# Shaping an antibody against an acidic face of HicB

A lone tryptophan sits among the glutamates and aspartates of a helix in the target, a HicB family protein from Escherichia coli. Together with neighboring strands and loops, this helix forms the site for an antibody Fv. All structures and effects on binding described here come from computational prediction, with no laboratory measurement behind them.

Target sequence: MMKTRLLISQASNIITIKGQPAAVTFEADINAFRGKFLNVNGYCDFVATSIEALYREGESALDEWMADCEEDGIALFVKKSKNA

Starting antibody: VH: QVQLQESGPGLVKPSQTLSLTCTVSGGSIGSRYYYWSWIRQPPGKGLEWIGVIYSSGSAFYSPSLKSRVSISWDTSKNQFSLKLSSVTPADTAVYYCARGERGSRGSYYGYWGQGTMVTVSS VL: QSALTQPPSVSGTPGQSVTISCAGANNNVGISYYVSWYQQLPGTAPKLMIYKDSNRPSGIPDRFSGSKSGNTASLTISGLQAEDEADYYCASRISTTTRVFGTGTKLTVL

This is the structural model for those sequences.
């Protein structure tokens, strides 16, 4: 059990916002939740002090990510390997 | 067009709580496209970021101030506020409120209040 | 702790170009946050000059330009004019929750 506890990662905490998966971690030093979108072609994170607020901040962050990509002519999401 | 105006006492005694309010006109403080910050500038010195409040109501603070600071809002009055406890003369500064523009990898402050001078003195 | 370091002062003569650097020590590994630049005339609130590293807001002359390479952002002012004499600050996020202003640069037009 001790080795299993050391191998447990925070990657299993996945939420879905507008159809996109985001990994959620609790950041103890700021007493807040951080979300990070997993499939974006770049970097998109968000933070809040409650899970309910985290969903709202994630939606806003994703909307701004999509707007930035459209302005810059960048593909929104990474393509996943189809050979896996 | 959005305007921000700081208000509050210009003189605060040491050990008391500094309390400032930013009144927003020409836009809604609850808009998910924006976030709101307090920034200060001691006389003759640089800008110091104090903290932020997001449209969700979540607030975050500079590590150097977080034990003494809180930012809150009142959407019915379209205002957000700063409280800084246990002040000393080192907290003497011009205090600005500002509207932050959201972006995926960062953000910027497009609109600022005019600033209000707060002096901490016996 | 991370800070955005700017030279304390820079100077130039009218018509020349000057560059103000903004160096971020120990930025987030693998993450590049956007930098913004602010001009502050004496006795006034800061004014946004550059956002998203290189974008100019409406009304900002094209002689103001921004760039970023690695952990260093730069504001370049070409065709320097007397009215450009001011303090200049960069700003960026240093984490998901925390933003910081640079140390500030006084620009003198000789």

H: and L: mark the antibody's heavy and light chains, and unprefixed residues belong to the target. Numbering is sequential along each chain. Each round modifies the running best, initially the starting antibody.

## The heavy loops and the acidic helix

The first round changes H:Ser55 to Tyr and H:Ser104 to Trp. H:Ser55, in CDR-H2, grazes Glu57, while H:Ser104, in CDR-H3, rests against Trp65 and hydrogen-bonds to Asp68. The pair is predicted to make little difference to binding, and neither change is kept. The tyrosine reaches Arg56 and Glu57, and the tryptophan adds Tyr43 but loses the side-chain bond to Asp68, so gains and losses may cancel.

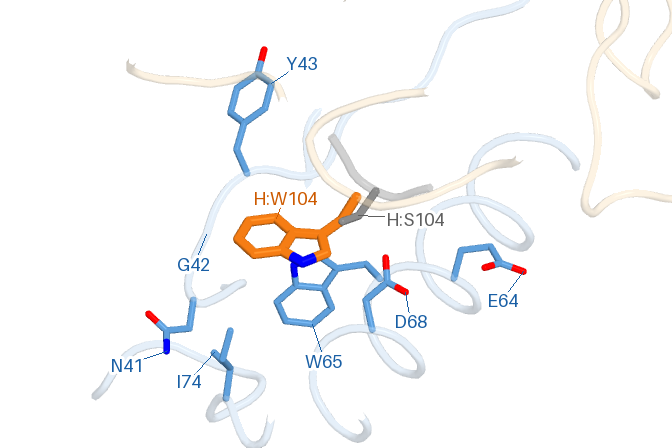
H:Ser104 to Trp near Tyr43, Trp65 and Asp68, with the old side chain gray, the new one orange and target residues blue. In every panel, a dashed line is a polar contact in that particular model; the text goes by what most predictions agree on, which may be fewer bonds.

Next come H:Ser104 to Ile, at that same contact, and L:Lys52 to Asp, where a CDR-L2 lysine forms salt bridges with Asp68 and Glu71. With these included, the binder is predicted to fall far short of the running best. No reliable pose emerges. Placing a carboxylate beside acidic residues is the likelier cause, though the isoleucine may contribute.

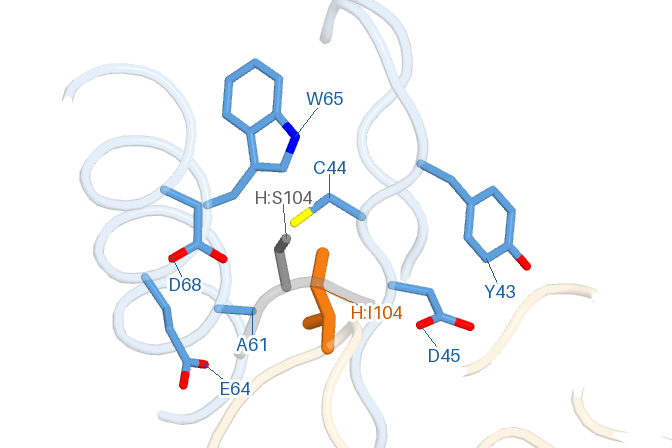
H:Ser104 to Ile beside Glu64, Trp65 and Asp68.

Round three changes H:Tyr33 to Glu in CDR-H1 and H:Gly103 to Trp in CDR-H3. The old residues only brush Glu64 and Asp68, respectively. Binding is expected to increase, and this variant becomes the running best. H:Trp103 makes a backbone hydrogen bond to Glu64 and H:Arg32 gains a bond to Ser60, while H:Glu33 finds no lasting partner. The loops may sit better, but neither change can take the credit alone.

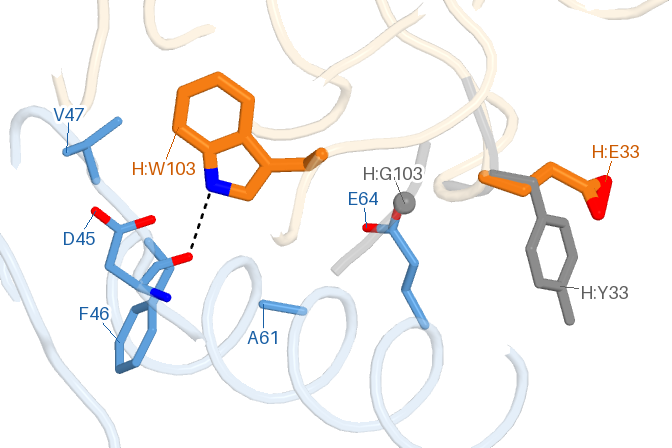
H:Gly103 to Trp and H:Tyr33 to Glu, overlaid near Asp45, Val47 and Glu64.

Round four changes H:Trp103 to Ser, at the backbone bond to Glu64, and L:Thr96 to Leu. This CDR-L3 threonine lies against Arg34, Asp45 and Val47, hydrogen-bonding to the first two. Modelled binding stays about the same, so both changes are set aside. The serine bonds to Asp68, and the leucine keeps the packing without the hydrogen bonds. Nearby, L:Tyr34 gains a bond to Asp72 as L:Lys52 loses its bridge there, suggesting an even trade.

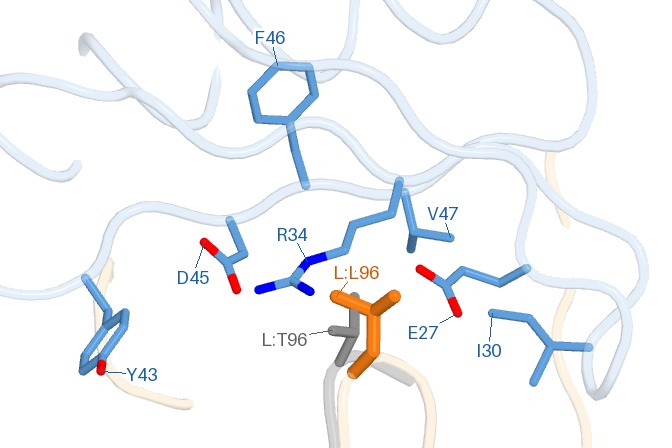
L:Thr96 to Leu beside Arg34, Asp45 and Val47.

## The Glu57 helix and the neighboring strands

Round five changes H:Ser56 to Tyr and H:Arg102 to Val. The CDR-H2 serine nestles against Ala53 and Glu57, bonding to Glu57 through both backbone and side chain, and the CDR-H3 arginine lies against Glu64. With this pair, the binder is predicted to underperform the running best badly. It has no dependable pose. Tyrosine may be too bulky here, and valine removes a positive charge facing an acidic surface.

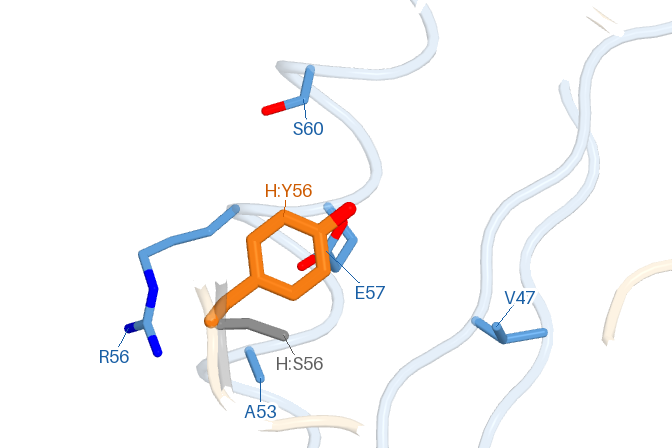
H:Ser56 to Tyr, overlaid near Ala53, Arg56 and Glu57.

Round six changes only H:Ser56 to Thr, at the same Ala53 and Glu57 contacts. Expected binding decreases, and the serine stays. Threonine adds packing against Arg56 and keeps the side-chain bond to Glu57, but the backbone bond disappears. In this setting, the extra methyl group may nudge the loop out of position.

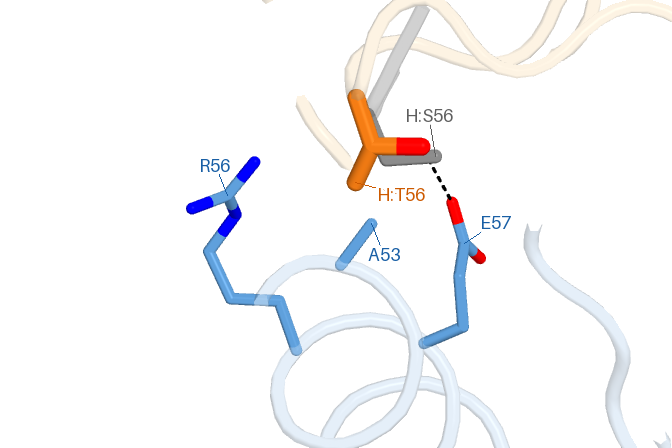
H:Ser56 to Thr beside Ala53, Arg56 and Glu57.

Round seven combines L:Asn55 to Lys, at a CDR-L2 position that skims Glu71, with L:Thr96 to Leu, again at Arg34, Asp45 and Val47. Together they are predicted to improve binding, and both carry forward. The lysine forms a salt bridge with Asp72, while leucine again retains the packing. Added charge complementarity is a plausible reason, although neither change is tested alone.

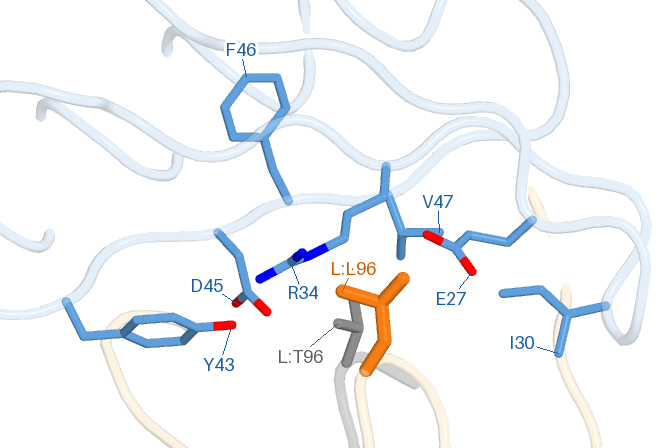
L:Thr96 to Leu among Ile30, Arg34, Asp45 and Val47.

Round eight changes H:Ser58 to Trp and H:Phe60 to His, both in CDR-H2. The serine touches Ala48 and hydrogen-bonds to the backbone and side chain of Thr49. The phenylalanine covers Ala32, Val47, Ala48 and Thr49. Carrying these, the binder is predicted to trail the running best by a wide margin. No convincing pose forms, perhaps because tryptophan crowds a close polar contact while histidine makes a poorer cover for a hydrophobic patch.

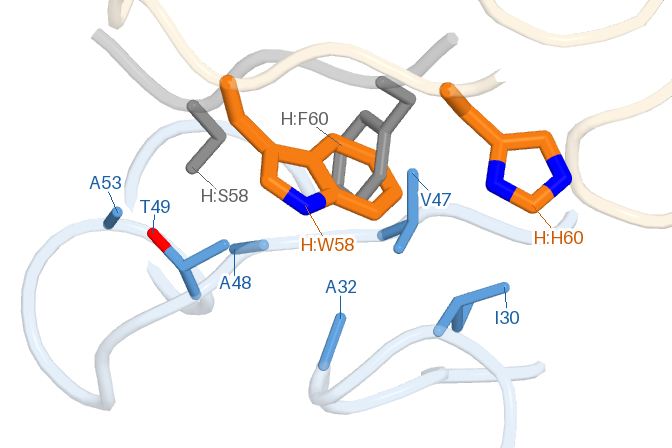
H:Ser58 to Trp and H:Phe60 to His near Ala32, Val47, Ala48 and Thr49.

## Aromatic positions around the interface

Round nine changes H:Trp103 to Tyr and L:Tyr51 to His. The tryptophan now only grazes Glu64, and the framework tyrosine has no persistent target contact. Binding is expected to stay level with the running best, which is retained. Neither replacement engages the target steadily, and L:Lys55 loses its Asp72 bridge. Together with round four, this suggests that H:103 does not specifically need tryptophan.

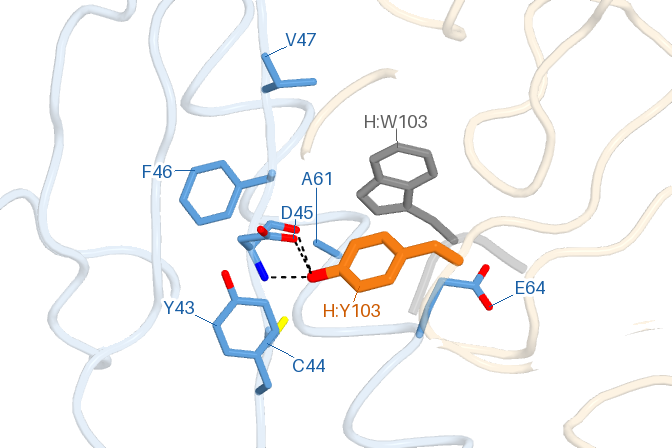
H:Trp103 to Tyr near Asp45, Val47 and Glu64.

Round ten changes H:Tyr54 to Phe, removing the hydroxyl from a CDR-H2 ring that lies against Val47 and Glu57. This is predicted to improve binding, and the variant becomes the running best. The ring keeps only Glu57, but CDR-H3 gains contacts: H:Arg102 bridges to Glu71, H:Ser104 touches Ala61, and H:Arg105 bonds to the Tyr43 backbone. Shedding a hydroxyl with no bonding partner on the target may let the antibody settle better.

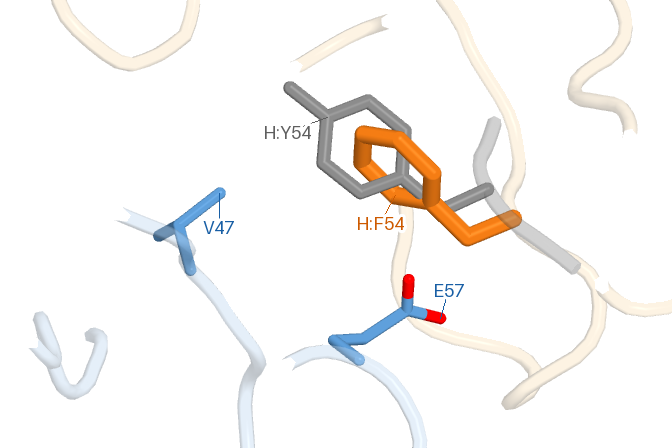
H:Tyr54 to Phe beside Val47 and Glu57.

Round eleven pairs H:Tyr35 to His, at a CDR-H1 position without stable target contact, with H:Ser56 to Thr, again at Ala53 and Glu57. With both included, the binder is predicted to outbind the running best, and it takes over. Threonine behaves as in round six, and histidine makes no steady contact. H:Ser104 gains a bond to Asp45 but loses Ala61 and its backbone bond to Glu64, while H:Arg32 loses its Asp63 bridge. These contacts do not explain the gain. Since threonine alone fared worse earlier, the histidine or the intervening changes may matter.

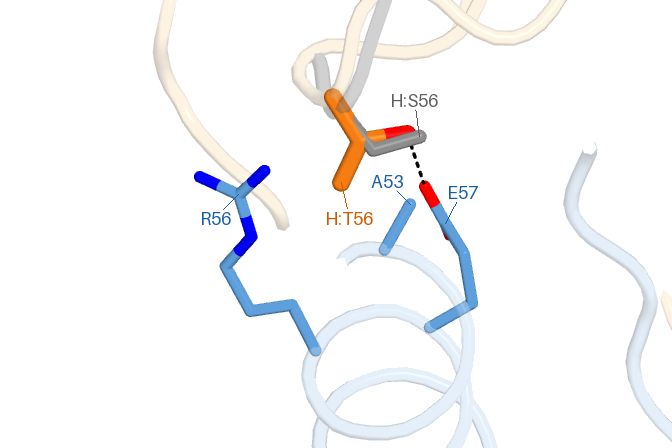
H:Ser56 to Thr with Ala53, Arg56 and Glu57.

Round twelve changes H:Ser58 to Thr and H:Phe60 to Glu, revisiting the Thr49 hydrogen bonds and the patch around Ala32 and Val47. Expected binding drops sharply, so the pair is discarded. The pose cannot be placed with confidence. Burying a charge against nonpolar side chains is the likelier problem, though threonine may also fit poorly.

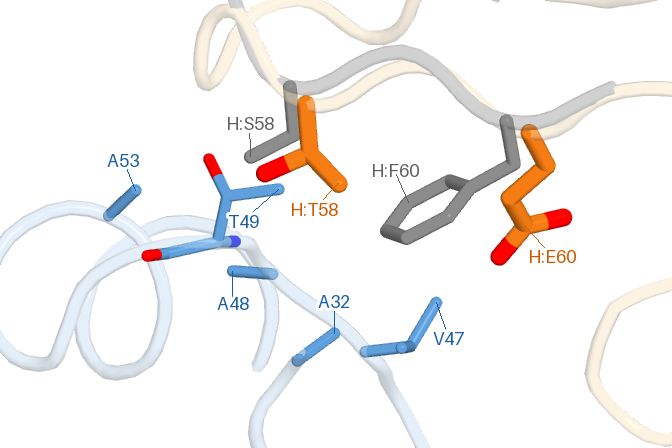
H:Phe60 to Glu and H:Ser58 to Thr, overlaid near Ala32, Val47, Ala48 and Thr49.

Round thirteen changes H:Phe54 to Leu, where the ring leans on Glu57. This leaves computed binding much as it is, and phenylalanine stays. Leucine keeps the contact. H:Trp103 reaches Val47 and L:Lys55 bridges to Glu71, while the bridges from H:Arg102 to Glu71 and L:Lys52 to Asp72 lapse. A nonpolar side chain seems sufficient here, with or without a ring.

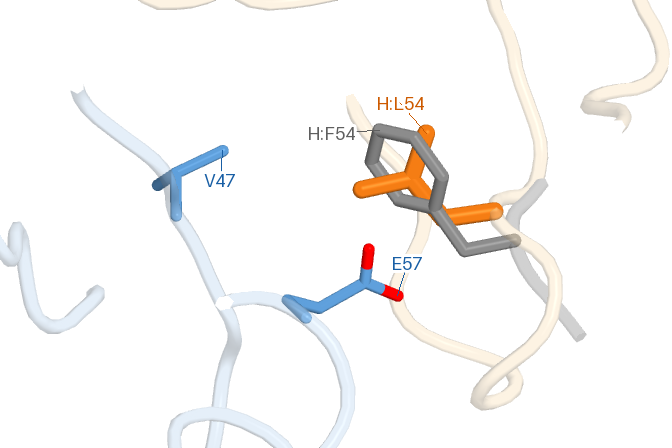
H:Phe54 to Leu beside Val47 and Glu57.

## CDR-H3 and the light-chain loops

Round fourteen changes H:Arg105 to Val and L:Thr97 to Ser. The arginine lies against Trp65, and the CDR-L3 threonine against Val47. With these changes, the binder is predicted to lag far behind the running best. Valine touches Tyr43 instead, serine shifts to Ile30, and L:Leu96 also reaches Ile30. The smaller residues give up both original contacts, and the lost positive charge may add to the cost.

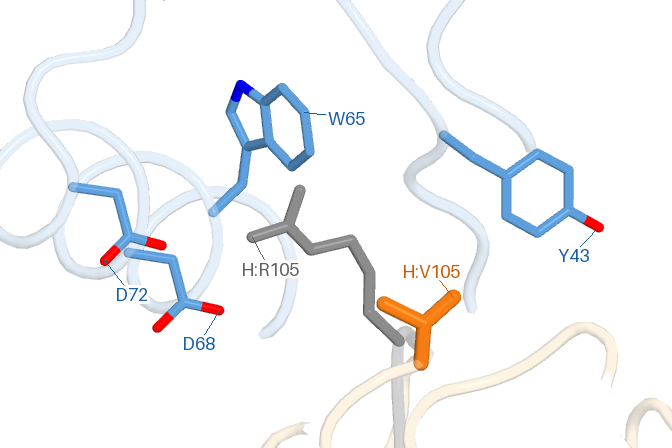
H:Arg105 to Val near Tyr43, Trp65 and Asp68.

Round fifteen changes H:Ser104 to Gly and L:Tyr34 to His. The serine now hydrogen-bonds to the backbone and side chain of Asp45, and the CDR-L1 tyrosine to Asp72. Binding is expected to decrease, and the running best stands. Glycine only skims Asp45 and Glu64, and histidine hardly reaches Asp68. New packing between L:Lys52 and Asp68 apparently cannot replace the lost hydrogen bonds.

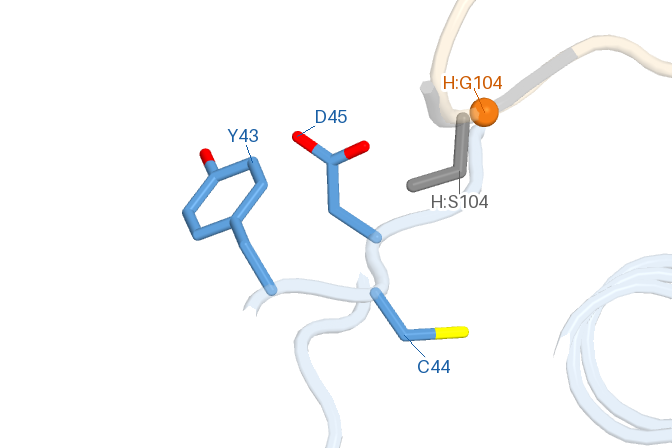
H:Ser104 to Gly beside Tyr43, Cys44 and Asp45.

## The whole interface

The best design overall comes from round eleven. It has a confidently modelled interface and is predicted to bind far better than the start. It carries H:Tyr33 to Glu, H:Tyr35 to His, H:Tyr54 to Phe, H:Ser56 to Thr, H:Gly103 to Trp, L:Asn55 to Lys and L:Thr96 to Leu.

Final antibody: VH: QVQLQESGPGLVKPSQTLSLTCTVSGGSIGSREYHWSWIRQPPGKGLEWIGVIFSTGSAFYSPSLKSRVSISWDTSKNQFSLKLSSVTPADTAVYYCARGERWSRGSYYGYWGQGTMVTVSS VL: QSALTQPPSVSGTPGQSVTISCAGANNNVGISYYVSWYQQLPGTAPKLMIYKDSKRPSGIPDRFSGSKSGNTASLTISGLQAEDEADYYCASRISLTTRVFGTGTKLTVL

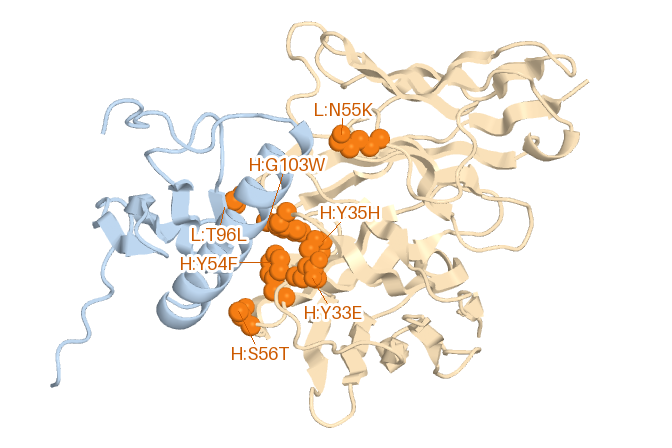
The final complex, with the target pale blue, the binder pale orange and side chains that differ from the start as orange spheres.

The predictions favor positive charge facing Asp68, Glu71 and Asp72, supplied by H:Arg102, L:Lys52 and L:Lys55, with L:Arg93 pairing with Asp45 and H:Arg105 resting on Trp65. On the strands, they favor hydrophobic cover around Val47 from H:Phe60, L:Leu96 and L:Thr97. Hydroxyl groups suit the polar anchors: H:Ser58 at Thr49, H:Ser104 at Asp45 and L:Tyr34 at Asp72. Beside Glu57, H:54 does best when nonpolar, and H:56 when small and polar, with the choice of serine or threonine depending on context. H:103 appears tolerant.

The predictions argue against an acid at L:52, polar replacements for H:Phe60, bulky rings at H:56 or H:58, and loss of the CDR-H3 arginines. These warnings all come from paired changes, so the share of each residue remains an inference.